A phenylalanine in a target helix, touched by three binder side chains at once, is the landmark of this largely helical site. The target is a nucleotide pyrophosphohydrolase from an unclassified Caudoviricetes phage, and the binder is a 75-residue, two-helix minibinder.

Target sequence: MSDLSTPSSLLTERLSSFDSFVPYALRTESNPDASLVLHTNVRAFVAAVAASIASAEILDGFKKQLFYGKTANLLTKTSHYTAILEESISILNEGITEDSLGDPVALNPRVLHGLLGFVTEAGELASVLQKGVAGEAVDVVNIQEEVSDAAWYVAIIADELKLDFYQGLTNVVNKLYIRYPEKFTSFLADNRDLVAERAALEVGLEK

Starting binder: MTLEELLELYKELLEKAKEIKDEMEELQEKVEEKGEMTPEDFRELMLLGFEQENTMSKIIGTVAEIMEKIREEKQ

This is the structural model for those sequences.
């Protein structure tokens, strides 16, 4: 059981680290519903997740074209995932029923909560970016809010899985030094040493 | 929200998701017929992609809430 001691009033000083943030994130964490975990393989839930993945993969195509100089495959990728969206939407239109329930998914409830929350916060950020691309003024306060809200869900995952957040960041930095010893290039982005990068990510994990 | 309100939101989100998908398909077909993607085509497709990600995020949350409400009301 977590016996976290946090103040009962507003903080007057900024938090100094991710580790000092975690107890405050846990203060307001709801108890995970174990029976919701038993329903995660419901046909509609699976289709909703697949649709979200497909939508994110389309956005990944734009990211690669805008920032990595990749010019191929955007339309092919978009067509591919749009077809997956069509199938998923068709399943979602069948409705949500208990007779489509399967065996429980062996997922940790707190991890499931953090992952779903992170995905929904990313959707809120997409809404902010959509407004900005459409020509509305970018609300930096709202961006800071949404990024910080996403970190709340990262804290739940990190607490449950005993992740050392700064070790994880260090590993990502070293993965990127392996990939780009001096600077980003499209060639190095496409020609990675996946074994070395995986080894860099594994530093500090007991398994 | 009540189960009835969640089901209505769910229908609205699905209609929006389908509309966005159809617009994306129509734009993709036009780009393929032209043989090129203009800067305006790229911008328009990207806007649809952001809107779809937001819509799908809301659909995931709504499905989860509906599943919980169905269970609660059966108890």

Every structure and binding outcome here is computed, not measured. Changes are always in the binder, and each trial is compared with the parent sequence, the best design so far.

## Trial 1: positions 49 and 57

For G49->L/S57->Q, we'd expect much weaker binding than the parent's. No reliable pose emerges. In the parent, G49 grazes target S55 and L59, and S57 hydrogen-bonds to the target's T120 backbone. Either larger side chain could crowd this close approach.

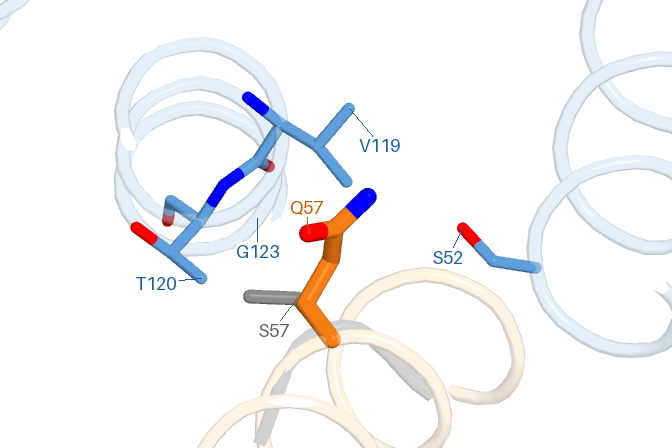
S57->Q laid onto the parent's pose near target V119, T120 and G123, with the old side chain gray, the new orange and target residues blue. These views use one predicted model apiece and draw its polar contacts as dashes; the description keeps to bonds found in a majority of the models.

## Trial 2: positions 14 and 63

With the parent as baseline, L14->D/V63->A sharply lowers predicted affinity. L14 normally rests on target L92 and N93, and V63 on target I96. The variant cannot be placed confidently, but adding charge and trimming a side chain both plausibly spoil this nonpolar patch.

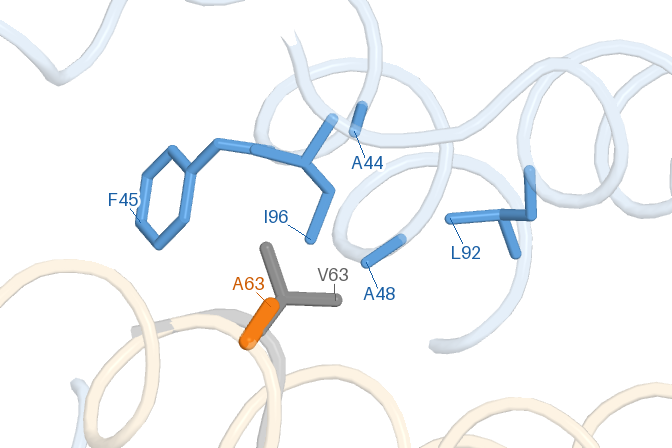
V63->A overlaid on the parent's pose beside target F45, A48 and I96.

## Trial 3: positions 50 and 67

F50->R/M67->Y produces far looser predicted binding. The pose becomes uncertain. The parent's F50 lies against target L59, A126, L129, Q130 and V133, a mostly greasy surface where arginine's charge would be costly. Replacing M67, which touches target F45, may also contribute.

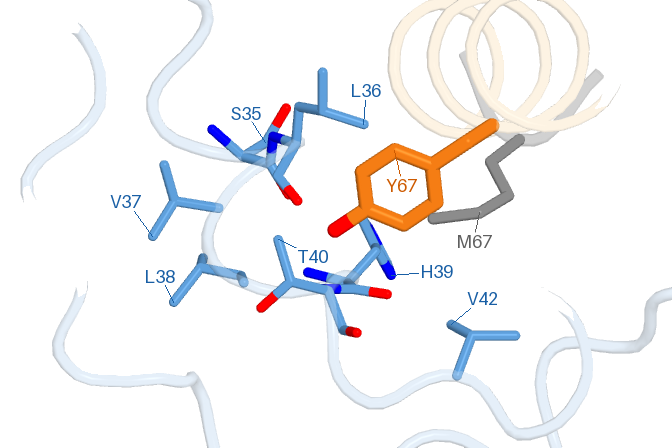
M67->Y laid onto the parent's pose near target L38, T40 and V42.

## Trial 4: positions 21 and 53

Honestly, K21->Y/E53->G looks like a step backward in the prediction. K21 ordinarily contacts target L85 and E86, while E53 hydrogen-bonds to target S55 and the A56 backbone and touches L59 and A126. Glycine probably leaves a hole and loosens the helix, though no dependable pose confirms it.

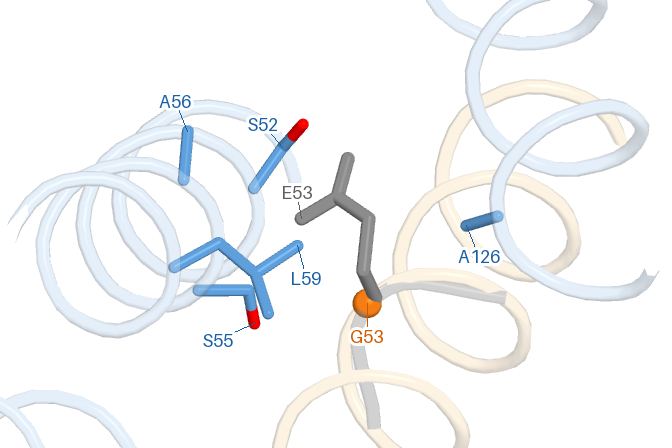
E53->G beside target S55, A56, L59 and A126.

## Trial 5: positions 47 and 54

Predicted affinity after L47->R/N54->T stands below the parent's. Position 47 trades target V133 for Q130, and T54 loses asparagine's hydrogen bond to the target's G123 backbone. Binder R43 and M46 also let go of V133. New contacts between binder E53 and target S52 apparently don't compensate.

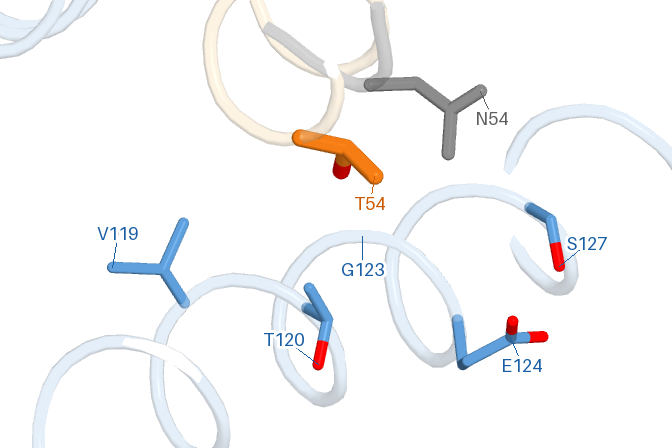
N54->T near target T120, G123 and S127.

## Trial 6: positions 21 and 45

The K21->R/L45->K variant is modelled to bind much less strongly than the parent. It has no trustworthy pose. Arginine preserves the charge near target E86, so I suspect the lysine, which replaces a leucine packed against target F62, our landmark, and T78.

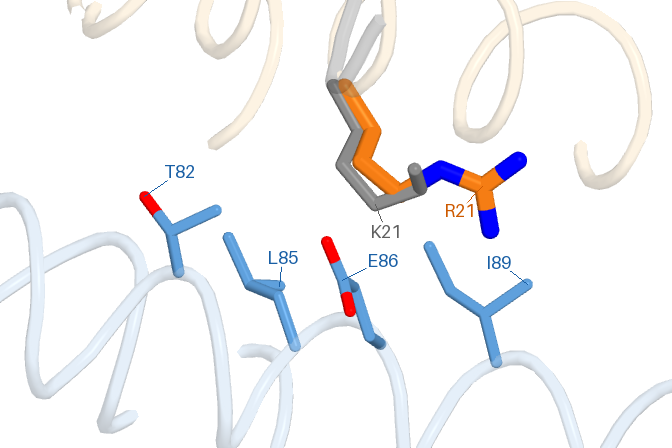
K21->R beside target L85, E86 and I89.

## Trial 7: positions 7, 20 and 74

For L7->R/I20->V/K74->R, we'd expect stronger binding than the parent's. L7 had no steady partner, whereas R7 hydrogen-bonds to the target's I96 backbone. R74 adds a salt bridge to lysine's contact with target E98, and binder I70 gains target I96 and T97. Position 20 stays off the interface. The arginines plausibly secure this target loop, though neither is tested alone. All three changes carry forward.

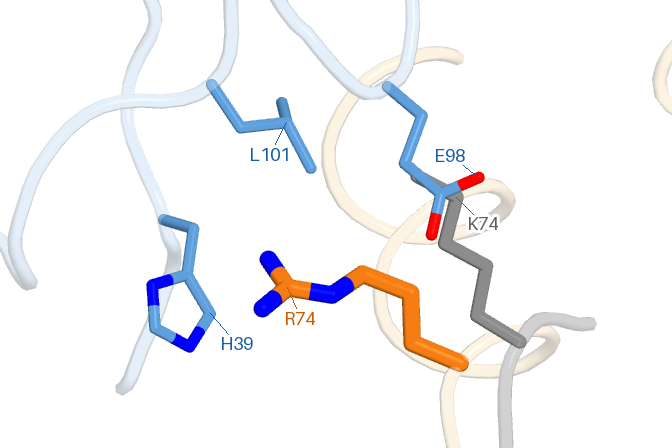
K74->R near target E98 and L101.

## Trial 8: positions 57 and 74

Against the new parent, S57->F/R74->L greatly lowers predicted affinity. No convincing pose remains. Leucine cannot keep the salt bridge to target E98, and phenylalanine cannot keep serine's bond to the target's T120 backbone. As with glutamine, position 57 may simply lack room.

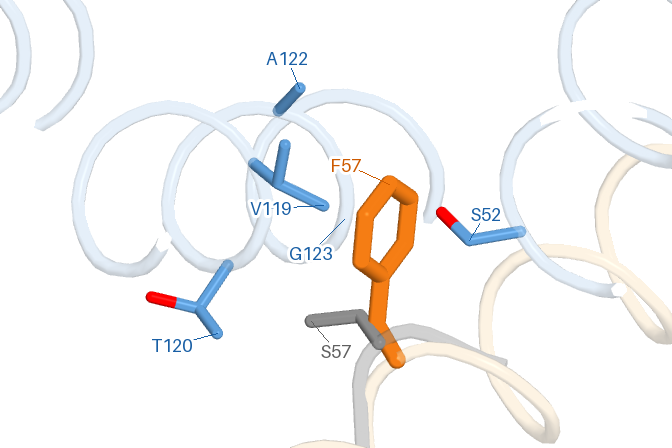
S57->F overlaid on the parent's pose near target V119, T120 and G123.

## Trial 9: positions 50 and 60

F50->L/I60->L produces tighter predicted binding. L50 keeps the ring's contacts except target V133. Where I60 touched target A48 and S52, L60 reaches F45, A48, V49 and L116, so branching farther from the backbone may suit this hydrophobic pocket. Binder L47 also gains a backbone hydrogen bond to target Q130. Both leucines stay, sharing the credit.

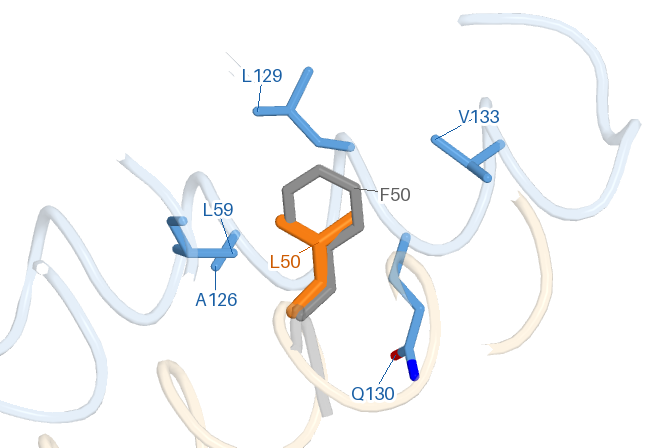
F50->L against target L59, A126, L129, Q130 and V133.

## Trial 10: positions 51 and 63

In the model, E51->A/V63->Y looks like a big step backward. A51 retains only a trace of glutamate's contact with target Q130. Y63 hydrogen-bonds to target T40 and touches A44 and I96, but gives up valine's contacts with F45 and A48. Binder M67 loses F45 too, suggesting the ring disturbs neighbouring packing.

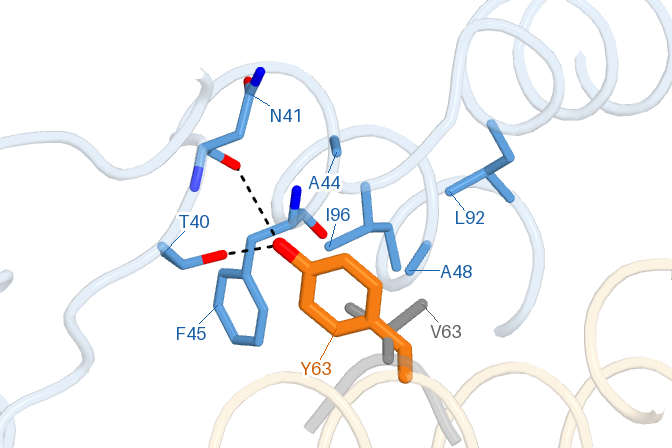
V63->Y among target T40, A44, F45 and I96.

## Trial 11: positions 10 and 45

Predicted affinity after Y10->I/L45->R stands far below the parent's. Y10 packs against target L92 and I96 and hydrogen-bonds to the L92 backbone, a bond isoleucine's side chain cannot make. Arginine again brings charge to target F62. With the pose unresolved, either could be responsible.

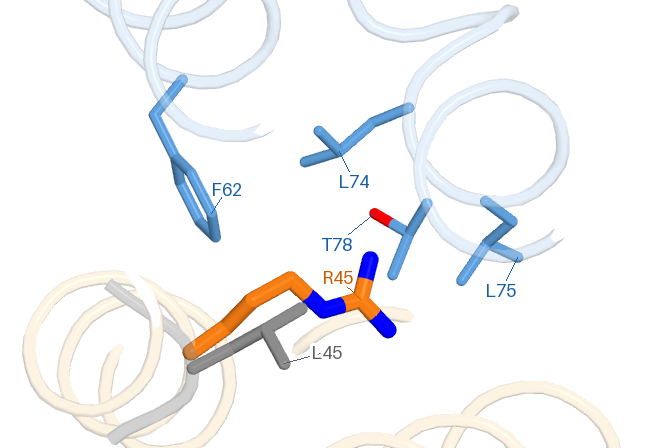
L45->R near target F62, L74 and T78.

## Trial 12: positions 47 and 52

The L47->R/Q52->Y variant is predicted to bind less strongly. Y52 settles on target L85, which glutamine only brushed, but R47 largely abandons leucine's hold on target Q130, V133 and A134. As in trial 5, binder R43 loses its bond to the V133 backbone, which points toward the shared arginine substitution.

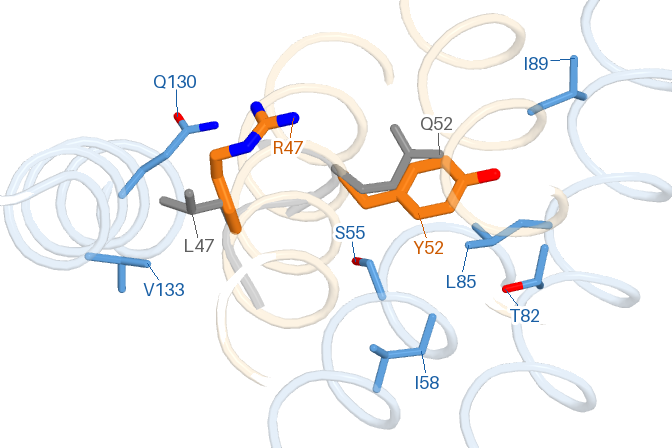
L47->R/Q52->Y with target S55, L85, Q130 and V133.

## Trial 13: positions 42 and 53

For F42->L/E53->K, we'd expect much weaker binding. The F42 ring spans target F62, Q65, L66 and L74; leucine reaches only F62. K53 swaps glutamate's hydrogen bonds for one to target S52, and binder N54 loses its bond to target G123. Both the shrunken packing and the enclosed positive charge could hurt.

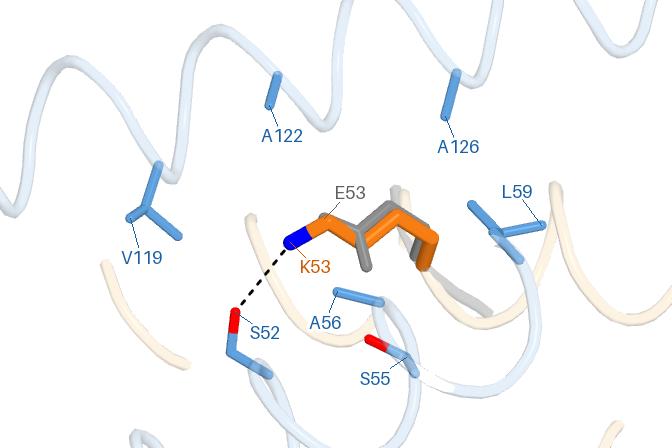
E53->K among target S52, S55, A56, L59 and A126.

## Trial 14: positions 14 and 58

Relative to the parent, L14->F/K58->R lowers predicted affinity steeply. F14 keeps target L92 and N93 and adds I89, which binder A17 loses. R58 drops lysine's glancing contact with target E124. These small shifts don't explain so large a fall.

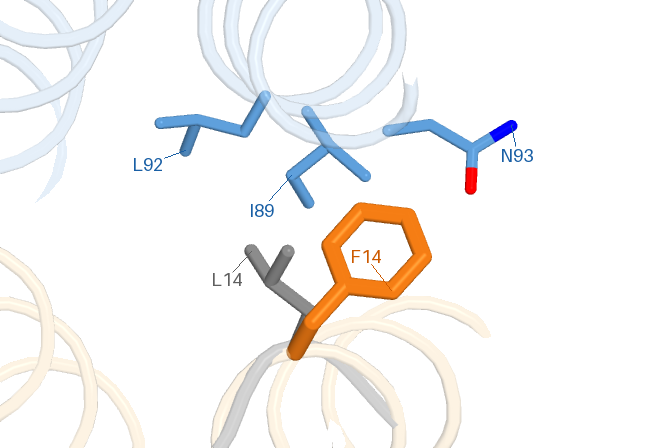
L14->F beside target I89, L92 and N93.

## Trial 15: positions 45, 58 and 66

L45->K/K58->R/I66->E produces far looser predicted binding. Charges replace the hydrophobic side chains on target F62 and I96, while position 58 had only skimmed target E124. All three variants with a charge at 45 lack a credible pose, though each carries other changes.

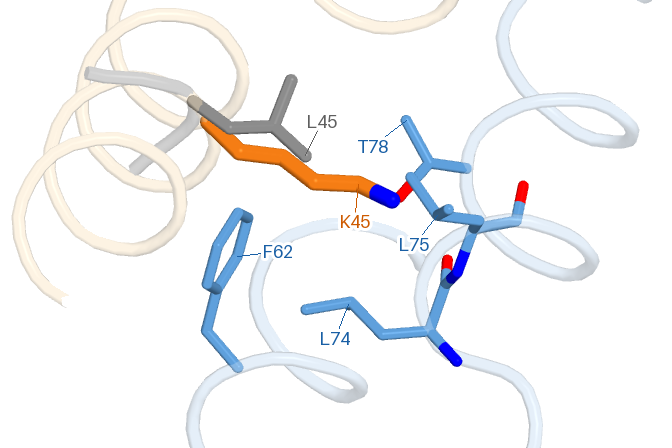
L45->K laid onto the parent's pose near target F62 and T78.

## Trial 16: positions 47, 53 and 68

As computed, L47->V/E53->I/E68->Q looks like a major step backward. V47 loses target A134 and the backbone bond to Q130, and Q68 leaves target L36. I53 touches target S55, A56, L59 and A126 without glutamate's hydrogen bonds, and binder N54 again releases target G123. The two beta-branched replacements may fit this helix poorly.

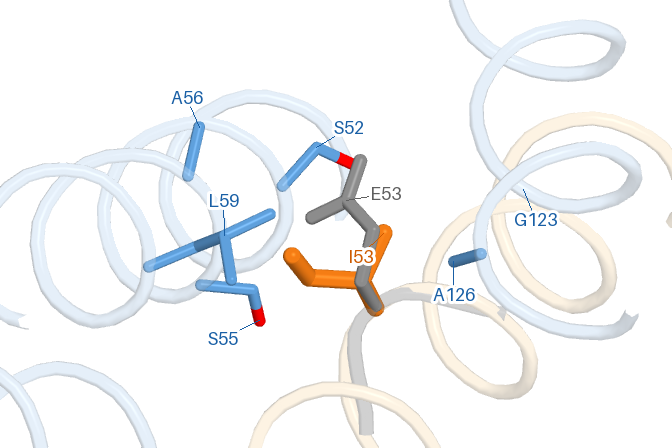
E53->I against target S55, A56, L59 and A126.

## Trial 17: positions 52 and 53

Predicted affinity after Q52->N/E53->F stands above the parent's. F53 also forfeits glutamate's hydrogen bonds, but covers target S55, A56, L59 and A126 and extends to A122 and G123. N52 hydrogen-bonds to S55, which glutamine only grazed. My reading is that the ring fills space over small residues while asparagine takes over the polar job, though their effects aren't separated. Both are kept.

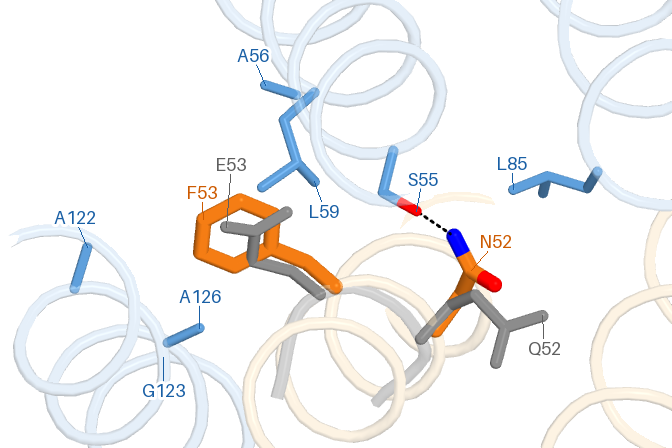
Q52->N/E53->F with target S55, L59, A122, G123 and A126.

## The resulting design

The best design combines the changes from trials 7, 9 and 17. It has a confidently modelled interface and is predicted to bind far better than the start.

Final binder: MTLEELRELYKELLEKAKEVKDEMEELQEKVEEKGEMTPEDFRELMLLGLENFNTMSKILGTVAEIMEKIREERQ

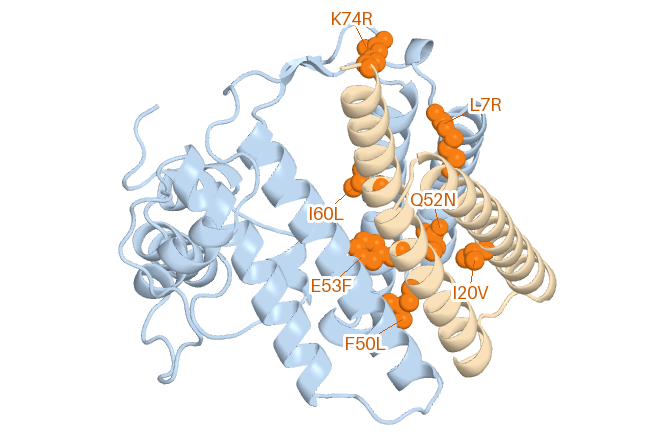
The final complex, with the target pale blue, the binder pale orange and side chains that differ from the start as orange spheres.

## What the target wants

The predictions favor a hydrophobic stripe along the binder's second helix: F42 and L45 on target F62, L47 by target V133, L50 and F53 across target L59 and A126, and L60 and V63 by target F45. Binder Y10, L14 and I66 cover the target's L92 to I96 stretch.

They favor polar partners at specific spots: binder N52 for target S55, N54 for the target's G123 backbone, and arginines at 7 and 74 for the target loop at I96 and E98. In the final model, R74 bonds to the E98 backbone rather than forming a salt bridge.

They disfavor charge at binder positions 14, 45, 47, 50 and 66, bulk at 49 and 57, a smaller side chain at 42, and alanine or tyrosine at 63. Since every change came with others, each preference remains an inference.